Antibody variants against the antitoxin HigA

The target is the HTH-type transcriptional regulator and antitoxin HigA from Bacteroidota: MRHINSEKEYNALVNRVNELLEVVSDTNWDTSPEAVELDILSSLIEEYESKQYPIELPSLPDIIKFRMEEMKLNQVQVAELLNVSPSRISEYISGKTEPTLKIGRALCEKLGISPSIILGVTPSNLYRQVV

The starting antibody Fv, with its heavy chain (HC) and light chain (LC) each numbered sequentially: VH: QVQLVQSGAEVKKPGASVKVSCKASGYTFTLYNINWMRQAPGQGLEWMGWINPNNGDTKYADKFQGRVTFTLDTSISTAYMELSRLRSDDTAVYYCARQKNSSKHFGYWGQGTLVTVSS VL: DVVMTQSPLSLPVTLGQPASISCRSSQSLLGGNGNNYLHWYLQKPGQSPQLLIYKASNRASGVPDRFSGSGSGTDFTLKISRVEAEDVGVYYCMQSFQEPPTFGQGTKLEIK

The predicted pose of the binder on its target:
């Protein structure tokens, strides 16, 4: 199957998908020739989009601040929760200091922050994930 | 990369309204419907409806018809859900998700927005 | 509305052992084009749902091959060939063939 190899091709297919979206309806979305074309072109577009912009994870400082707001916790309360000093929380929030793996586990368990954000990595698809 | 980032948690009183934002990035915003789901504490997922950024069309689940409104700001690739006349059983995490056109499954979800409704 | 029924609702599993989750719909999900509009999601603790399987048997990008989906019409199965610690969470099936799309009740997978 041919893949999109340029922005010019991408834009052409986006225009065609826009046309198809005007004619595909709730009554024919799974059977019509236009629905089949829409399915194929949408898949090609999605593939190009996934390759064009590599994954960029939210920063750990930003996610800590977000979770604190969500849980209505101040820095002192988070420090108690993680069993660290308030000054360490301030350093994590500013990005001045990275937490240890021990503190990273506490961030996951107590604030619900995903391990990928804590470690700042997206697993590579070049190699099998062993864990 | 496709990413949906939602606005922060809200605490509301019964009778008020809440508006949750869902900012999309990494794709052409107008090509895919944005669906809204919610999940009450300890419960399963409930579909609320969708909005089509291509033409502005909306569909609301019957349960929410008349209380929910979906809107867009396409200049900043953002969808909004507003739920009015809140009551305590509206306490839930609210999710936006991008719909695949052909199969109508939800491949990408926002991080969720907790809305708490209490006196 | 199409009712989606999952079993079991609670699934304790020993690490390394297989797991199987059933999903049944009150109406056929088989479209005129031969596709089954049944999808599987995993919601890990504290996270949003994530897509595992779409159209009954297709693995989403990045999903390990120990996950597989099968079935047609009204009966569908999600299988995990060897359960790992990161597989813990609640599994939902969802149908997208009829509006409104509807979810199963969820199956909570736990390590014994």
């Amino acid at each position: 199957m041919r893949h999109i190899n340029s922005e010019k091709e991408y834009n052409a297919l986006v225009n065609r998908v826009n046309e198809l979206l005007e004619v595909v309806s709730d009554t024919n979305w799974d059977t019509s020739p236009e629905a089949v074309e829409l399915d194929i072109l949408s898949s090609l577009i999605e593939e190009y989009e996934s390759k064009q912009y590599p994954i960029e994870l939210p920063s750990l400082p930003d996610i800590i601040k977000f979770r604190m707001e969500e849980m209505k916790l101040n820095q002192v309360q988070v420090a108690e929760l993680l069993n660290v000093s308030p000054s360490r929380i301030s350093e994590y929030i500013s990005g001045k200091t990275e937490p240890t793996l021990k503190i990273g586990r506490a961030l996951c368990e107590k604030l619900g922050i995903s391990p990928s954000i804590i470690l700042g990595v997206t697993p590579s698809n070049l190699y099998r994930q062993v864990v | 990369q496709v990413q949906l980032v939602q606005s922060g948690a809200e605490v509301k009183k019964p009778g008020a309204s809440v508006k949750v934002s869902c900012k999309a990035s990494g794709y052409t915003f107008t090509l895919y419907n944005i669906n809204w789901m919610r999940q009450a504490p300890g419960q399963g997922l409930e579909w609320m409806g969708w909005i089509n950024p291509n033409n502005g069309d909306t569909k609301y689940a019957d349960k929410f018809q008349g209380r929910v409104t979906f809107t867009l700001d396409t200049s900043i690739s953002t969808a909004y859900m507003e739920l009015s006349r809140l009551r305590s059983d509206d306490t839930a995490v609210y999710y936006c998700a991008r719909q695949k056109n052909s199969s109508k499954h939800f491949g990408y979800w926002g991080q969720g927005t907790l809305v708490t409704v209490s006196s | 509305d199409v009712v989606m029924t999952q079993s079991p609702l609670s699934l304790p599993v020993t690490l390394g052992q297989p797991a199987s989750i059933s999903c049944r719909s009150s109406q056929s999900l088989l479209g005129g084009n031969g596709n089954n509009y049944l999808h599987w999601y995993l919601q890990k603790p504290g996270q949003s749902p994530q897509l595992l399987i779409y159209k009954a048997s297709n693995r989403a990008s990045g999903v390990p091959d120990r996950f597989s989906g099968s079935g047609s019409g009204t009966d569908f199965t999600l299988k995990i060939s060897r359960v790992e610690a990161e597989d813990v969470g609640v599994y939902y099936c969802m149908q997208s063939f009829q509006e409104p799309p509807t979810f199963g009740q969820g199956t909570k997978l736990e390590i014994k």

All structures and binding effects here are computed, and it would take experiments to confirm them.

What does LC N33R, in CDR-L1, do to the starting design? Predicted affinity rises sharply. The start has no reliable placement on HigA, whereas the mutant docks with LC Arg33 against target Thr31 and Val36. Arginine's longer reach may give the loop a foothold. This mutant becomes the template, the best design so far, on which further substitutions are made.

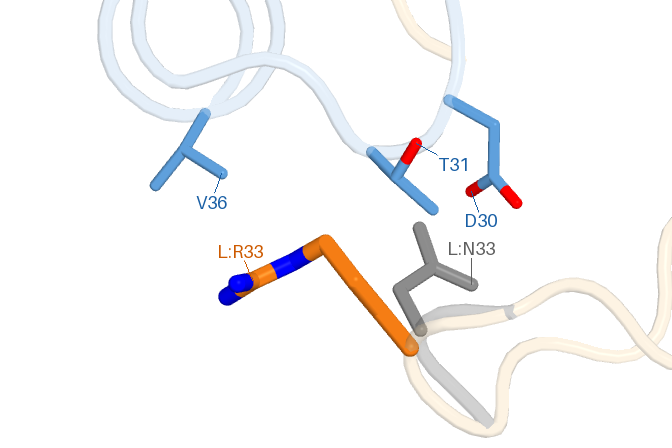
LC N33R near target Asp30, Thr31 and Val36, with the old side chain gray, the new one orange and target residues blue. Only one of the repeated predictions is pictured each time, with dashes for its possible hydrogen bonds; the description keeps to bonds found in a majority of the models.

What about HC N54K together with HC K104Y? The pair comes out far behind in the prediction. In the template, HC Asn54 hydrogen-bonds to target Asn18 and rests on Leu21, while HC Lys104 forms a salt bridge with target Asp26 and lies against Trp29. Tyrosine cannot keep that bridge, but the mutant yields no dependable complex to show whether this is the cause. The template stays.

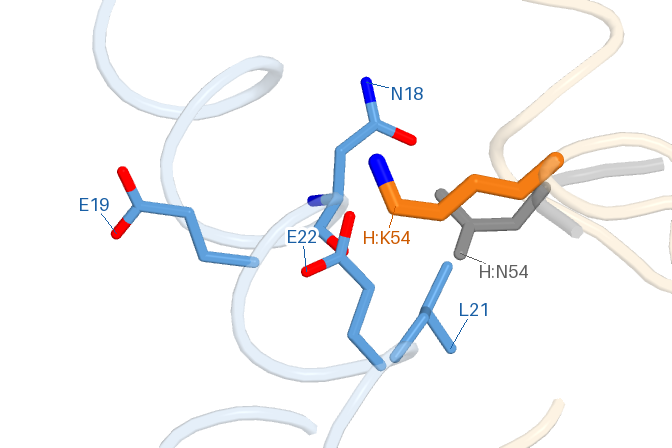
HC N54K beside target Asn18, Glu19, Leu21 and Glu22.

How does a mutant with HC L31S, HC N54L and LC R33N fare? Predicted affinity falls steeply, and it is set aside. No convincing pose remains, and each substitution could contribute. Serine is small for the greasy patch of target Val14, Val17 and Ile45 that HC Leu31 covers, leucine cannot supply the hydrogen bond to target Asn18, and the LC arginine is gone.

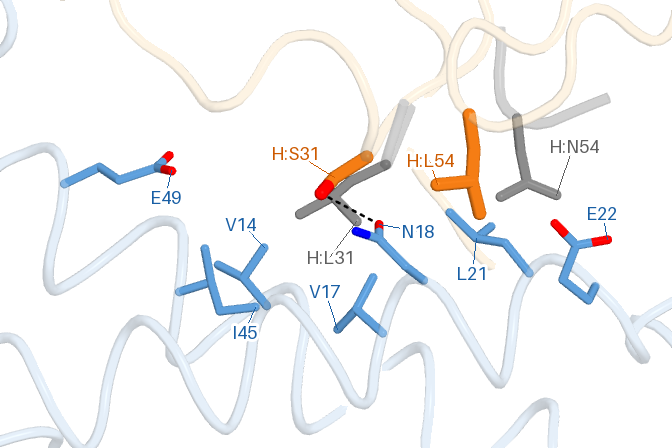
HC L31S and N54L with target Val14, Val17, Asn18, Leu21 and Ile45.

What happens with HC T28Y alone, in CDR-H1? It is predicted to be damaging, so the template holds. HC Thr28 hydrogen-bonds to target Tyr10 and touches Val14; the tyrosine lies against both and bonds to target Asn11 instead. These contacts do not explain the loss.

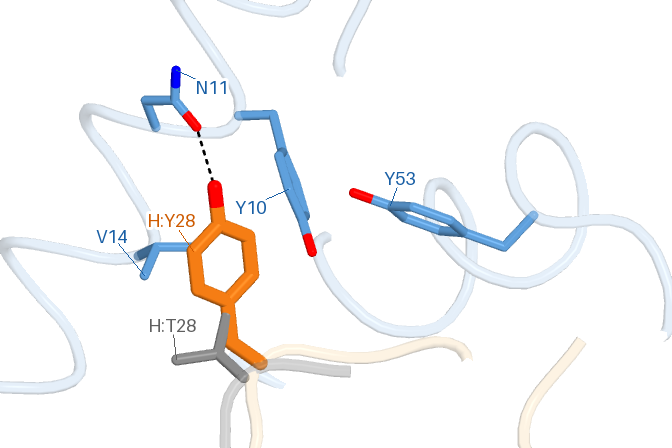
HC T28Y among target Tyr10, Asn11, Val14 and Tyr53.

What if HC N54K, K100S and K104Y are made together? The mutant comes out ahead in the prediction and becomes the template. HC Lys54 trades the asparagine's contacts for a salt bridge with target Glu22, and HC Tyr104 lies against target Trp29. HC Ser100 hydrogen-bonds to target Glu46, where the lysine had a salt bridge along with contacts to Ser42 and Ser43.

The antibody also shifts. HC Tyr32 meets target Glu49, and the HC Asn101 backbone and HC Ser102 bond to target Glu46 and Ser43, respectively, while HC Thr30, Arg98 and Ser102 let go of target Asn18, Glu46 and Leu38. Only K100S separates this mutant from the earlier pair, so it makes the difference in this setting, perhaps because a small residue lets CDR-H3 settle differently.

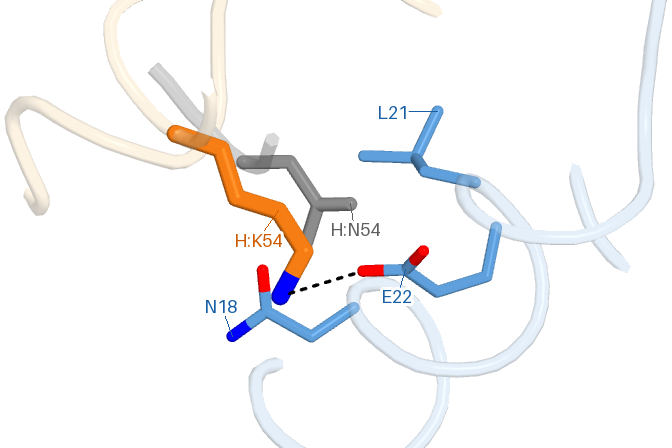
HC N54K with target Asn18, Leu21 and Glu22.

Where do HC S102L and Y108R, both in CDR-H3, take the design? Far behind in the prediction, and neither is kept. HC Ser102 hydrogen-bonds to target Asp39 and Ser43 and sits against Ser42, whereas HC Tyr108 only grazes target Ser50. Leucine in that polar site is the likelier culprit, though the mutant cannot be placed reliably and neither substitution is tested alone.

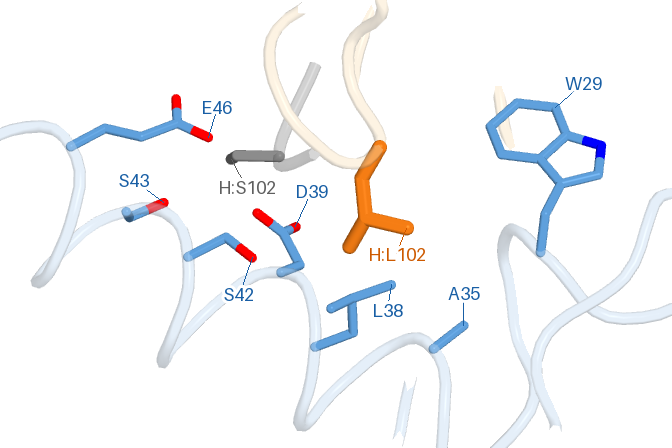
HC S102L near target Leu38, Asp39, Ser42 and Ser43.

And HC L31Y with HC Y104L? This is predicted to be severely damaging, leaving the template as it is. HC Leu31 fits against target Val14, Val17 and Asn18, where tyrosine may be too bulky, and leucine at HC 104 would remove the aromatic ring that meets target Trp29. Without a credible complex, both explanations remain guesses.

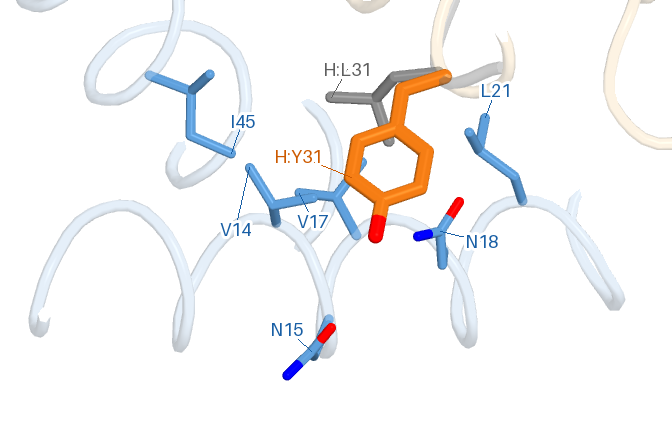
HC L31Y facing target Val14, Val17, Asn18 and Leu21.

What follows from HC K54N, HC S102N and LC G31K? Predicted affinity falls a long way, and all three are dropped. The docking becomes uncertain. HC 54 loses the charge that pairs with target Glu22, and asparagine, though polar, may not fit the serine's place by target Asp39 and Ser43. LC Gly31 only brushes target Asp30, but its flexibility could matter to the loop.

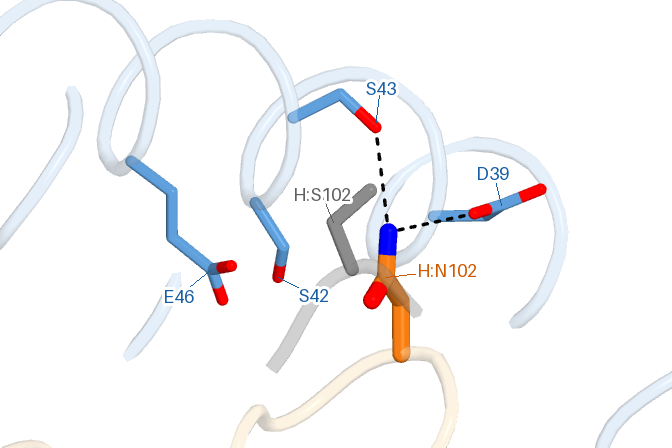
HC S102N beside target Asp39, Ser42, Ser43 and Glu46.

What does LC G32R do on its own? It comes out far behind in the prediction, with no trustworthy pose, so glycine stays. LC Gly32 hydrogen-bonds through its backbone to target Asp30. Arginine might seem a natural partner for that acid, but glycine allows backbone shapes that other residues resist, and the loop may need one here.

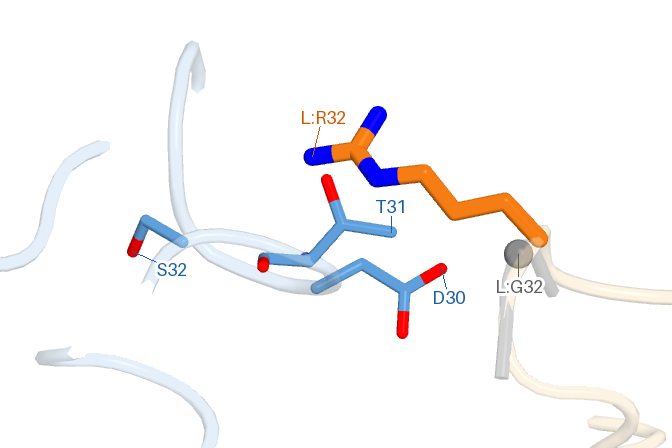
LC G32R next to target Asp30, Thr31 and Ser32.

How about HC S102R? Predicted affinity falls, and the template is unchanged. The arginine lies along target Ser42, Ser43 and Glu46 without the serine's hydrogen bonds to Asp39 and Ser43. The antibody moves, bringing LC Tyr37 against target Asp30, but the added packing apparently does not repay the lost bonds.

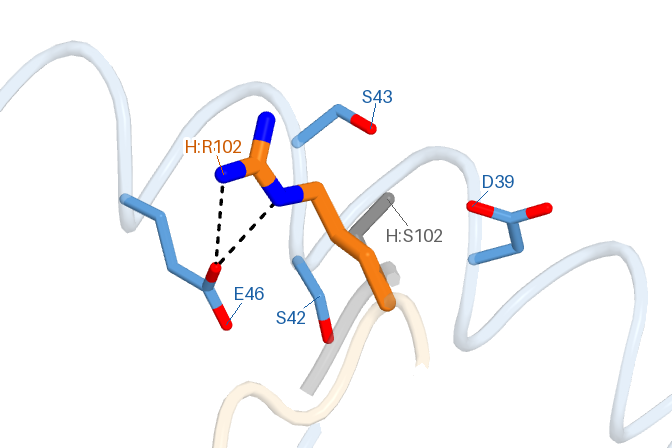
HC S102R with target Asp39, Ser42, Ser43 and Glu46.

What is the effect of HC N101I with LC R33N? The pair is predicted to be damaging and is not carried forward. HC Ile101 keeps the backbone bond to target Glu46 and adds packing on Leu38 and Ser42. In the current template, however, LC Arg33 forms salt bridges with target Asp30 and Asp39, while asparagine reaches only Asp30 and carries no charge. As the pose adjusts, HC Leu31 also leaves target Val17, and HC Ser102 swaps its bond to target Ser43 for one to Ser42. The lost bridges plausibly outweigh the gains, but the isoleucine's own effect is unknown.

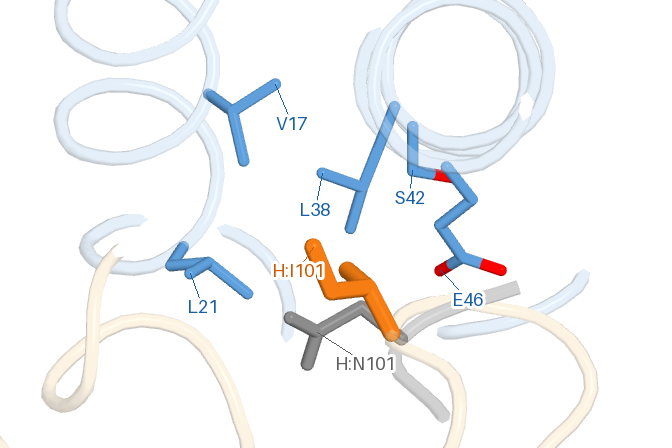
HC N101I among target Val17, Leu21, Leu38, Ser42 and Glu46.

How do HC K54N, LC G31S and LC R33N compare with the template? They come out behind in the prediction and are discarded. HC Asn54 still hydrogen-bonds to target Glu22, LC Asn33 bonds to the backbone of target Asp30, and LC Ser31 sits against that same aspartate, though LC Tyr37 loses its bond to it. Neutral contacts have replaced salt bridges on both chains, which suggests that these acids prefer charged partners.

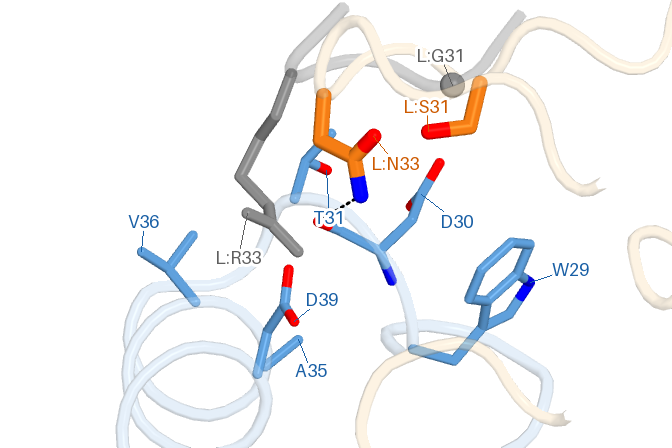
LC R33N and G31S near target Asp30, Thr31, Val36 and Asp39.

What comes of combining HC Y27F and T28Y? Predicted affinity rises, and this mutant becomes the template. HC Phe27 only skims target Tyr10 and Glu49, where the tyrosine rested on Glu49. HC Tyr28 keeps the threonine's contact with target Val14 and adds packing on Tyr10 and a hydrogen bond to Asn11. The pose shifts, and HC Lys54 gains a bond to target Asn18. T28Y alone was unfavorable in an earlier template, so either Phe27 or the intervening substitutions may account for the difference.

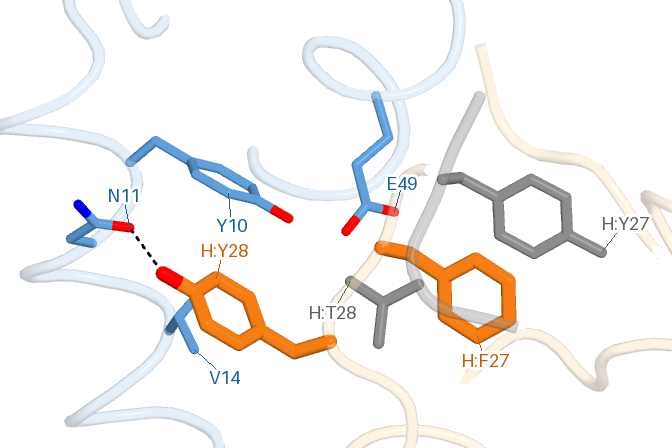
HC T28Y and Y27F with target Tyr10, Asn11, Val14 and Glu49.

And what of HC K54N with LC F97L? Predicted affinity falls, so the template stands. In the altered pose, HC Asn54 has no lasting contact with HigA, giving up both target Glu22 and Asn18. LC Leu97 still meets target Trp29, as the phenylalanine did. The contacts point toward the missing lysine, though losing the ring may also cost something.

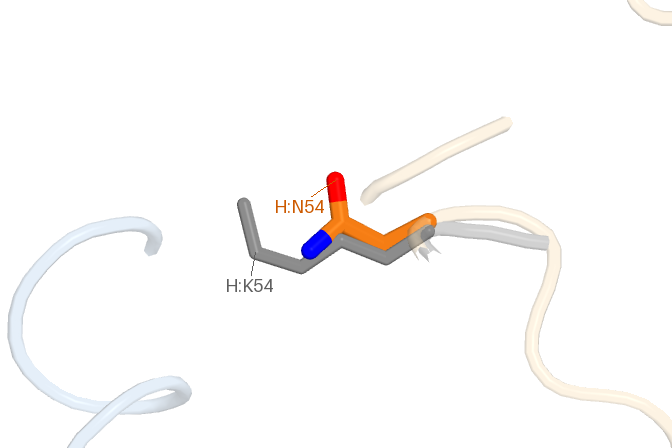
The site of HC K54N in close-up.

The best design overall carries HC Y27F, T28Y, N54K, K100S and K104Y with LC N33R, and comes out far ahead of the start in the prediction: VH: QVQLVQSGAEVKKPGASVKVSCKASGFYFTLYNINWMRQAPGQGLEWMGWINPKNGDTKYADKFQGRVTFTLDTSISTAYMELSRLRSDDTAVYYCARQSNSSYHFGYWGQGTLVTVSS VL: DVVMTQSPLSLPVTLGQPASISCRSSQSLLGGRGNNYLHWYLQKPGQSPQLLIYKASNRASGVPDRFSGSGSGTDFTLKISRVEAEDVGVYYCMQSFQEPPTFGQGTKLEIK

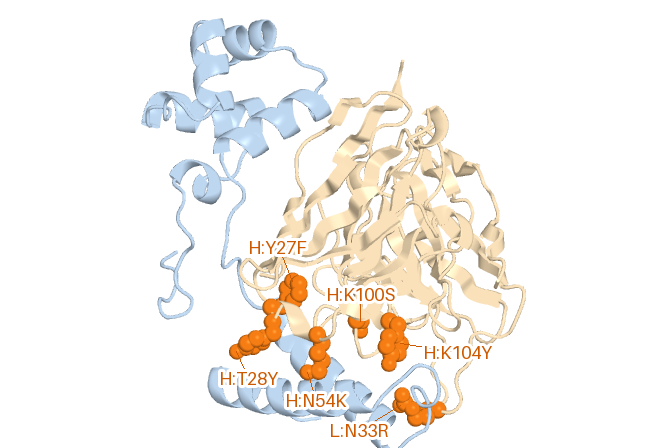
The final complex, with HigA pale blue, the antibody pale orange and side chains that differ from the start as orange spheres.

What, then, does HigA want from a binder? The predictions favor long, positive side chains that reach its acids: LC Arg33 for target Asp30 and Asp39, and HC Lys54 for target Glu22, with HC Arg98 also pairing with target Glu49. The modelled interface covers target Trp29 with the aromatic HC Tyr104, LC Tyr37 and LC Phe97, and the target helix running from Tyr10 to Leu21 with HC Leu31 and Tyr28, the latter favored in a design that also has HC Phe27.

Along the target helix from Asp39 to Glu46, the predictions favor small hydrogen-bonding residues, namely HC Ser100 and Ser102, and beside target Asp30 they favor glycine at LC 32. They argue against bulk at these positions, even positively charged bulk next to an acid, and against combinations that strip the charge from LC 33 or HC 54. Substitutions are best judged in context, since the same one can fall behind in one combination and come out ahead in another.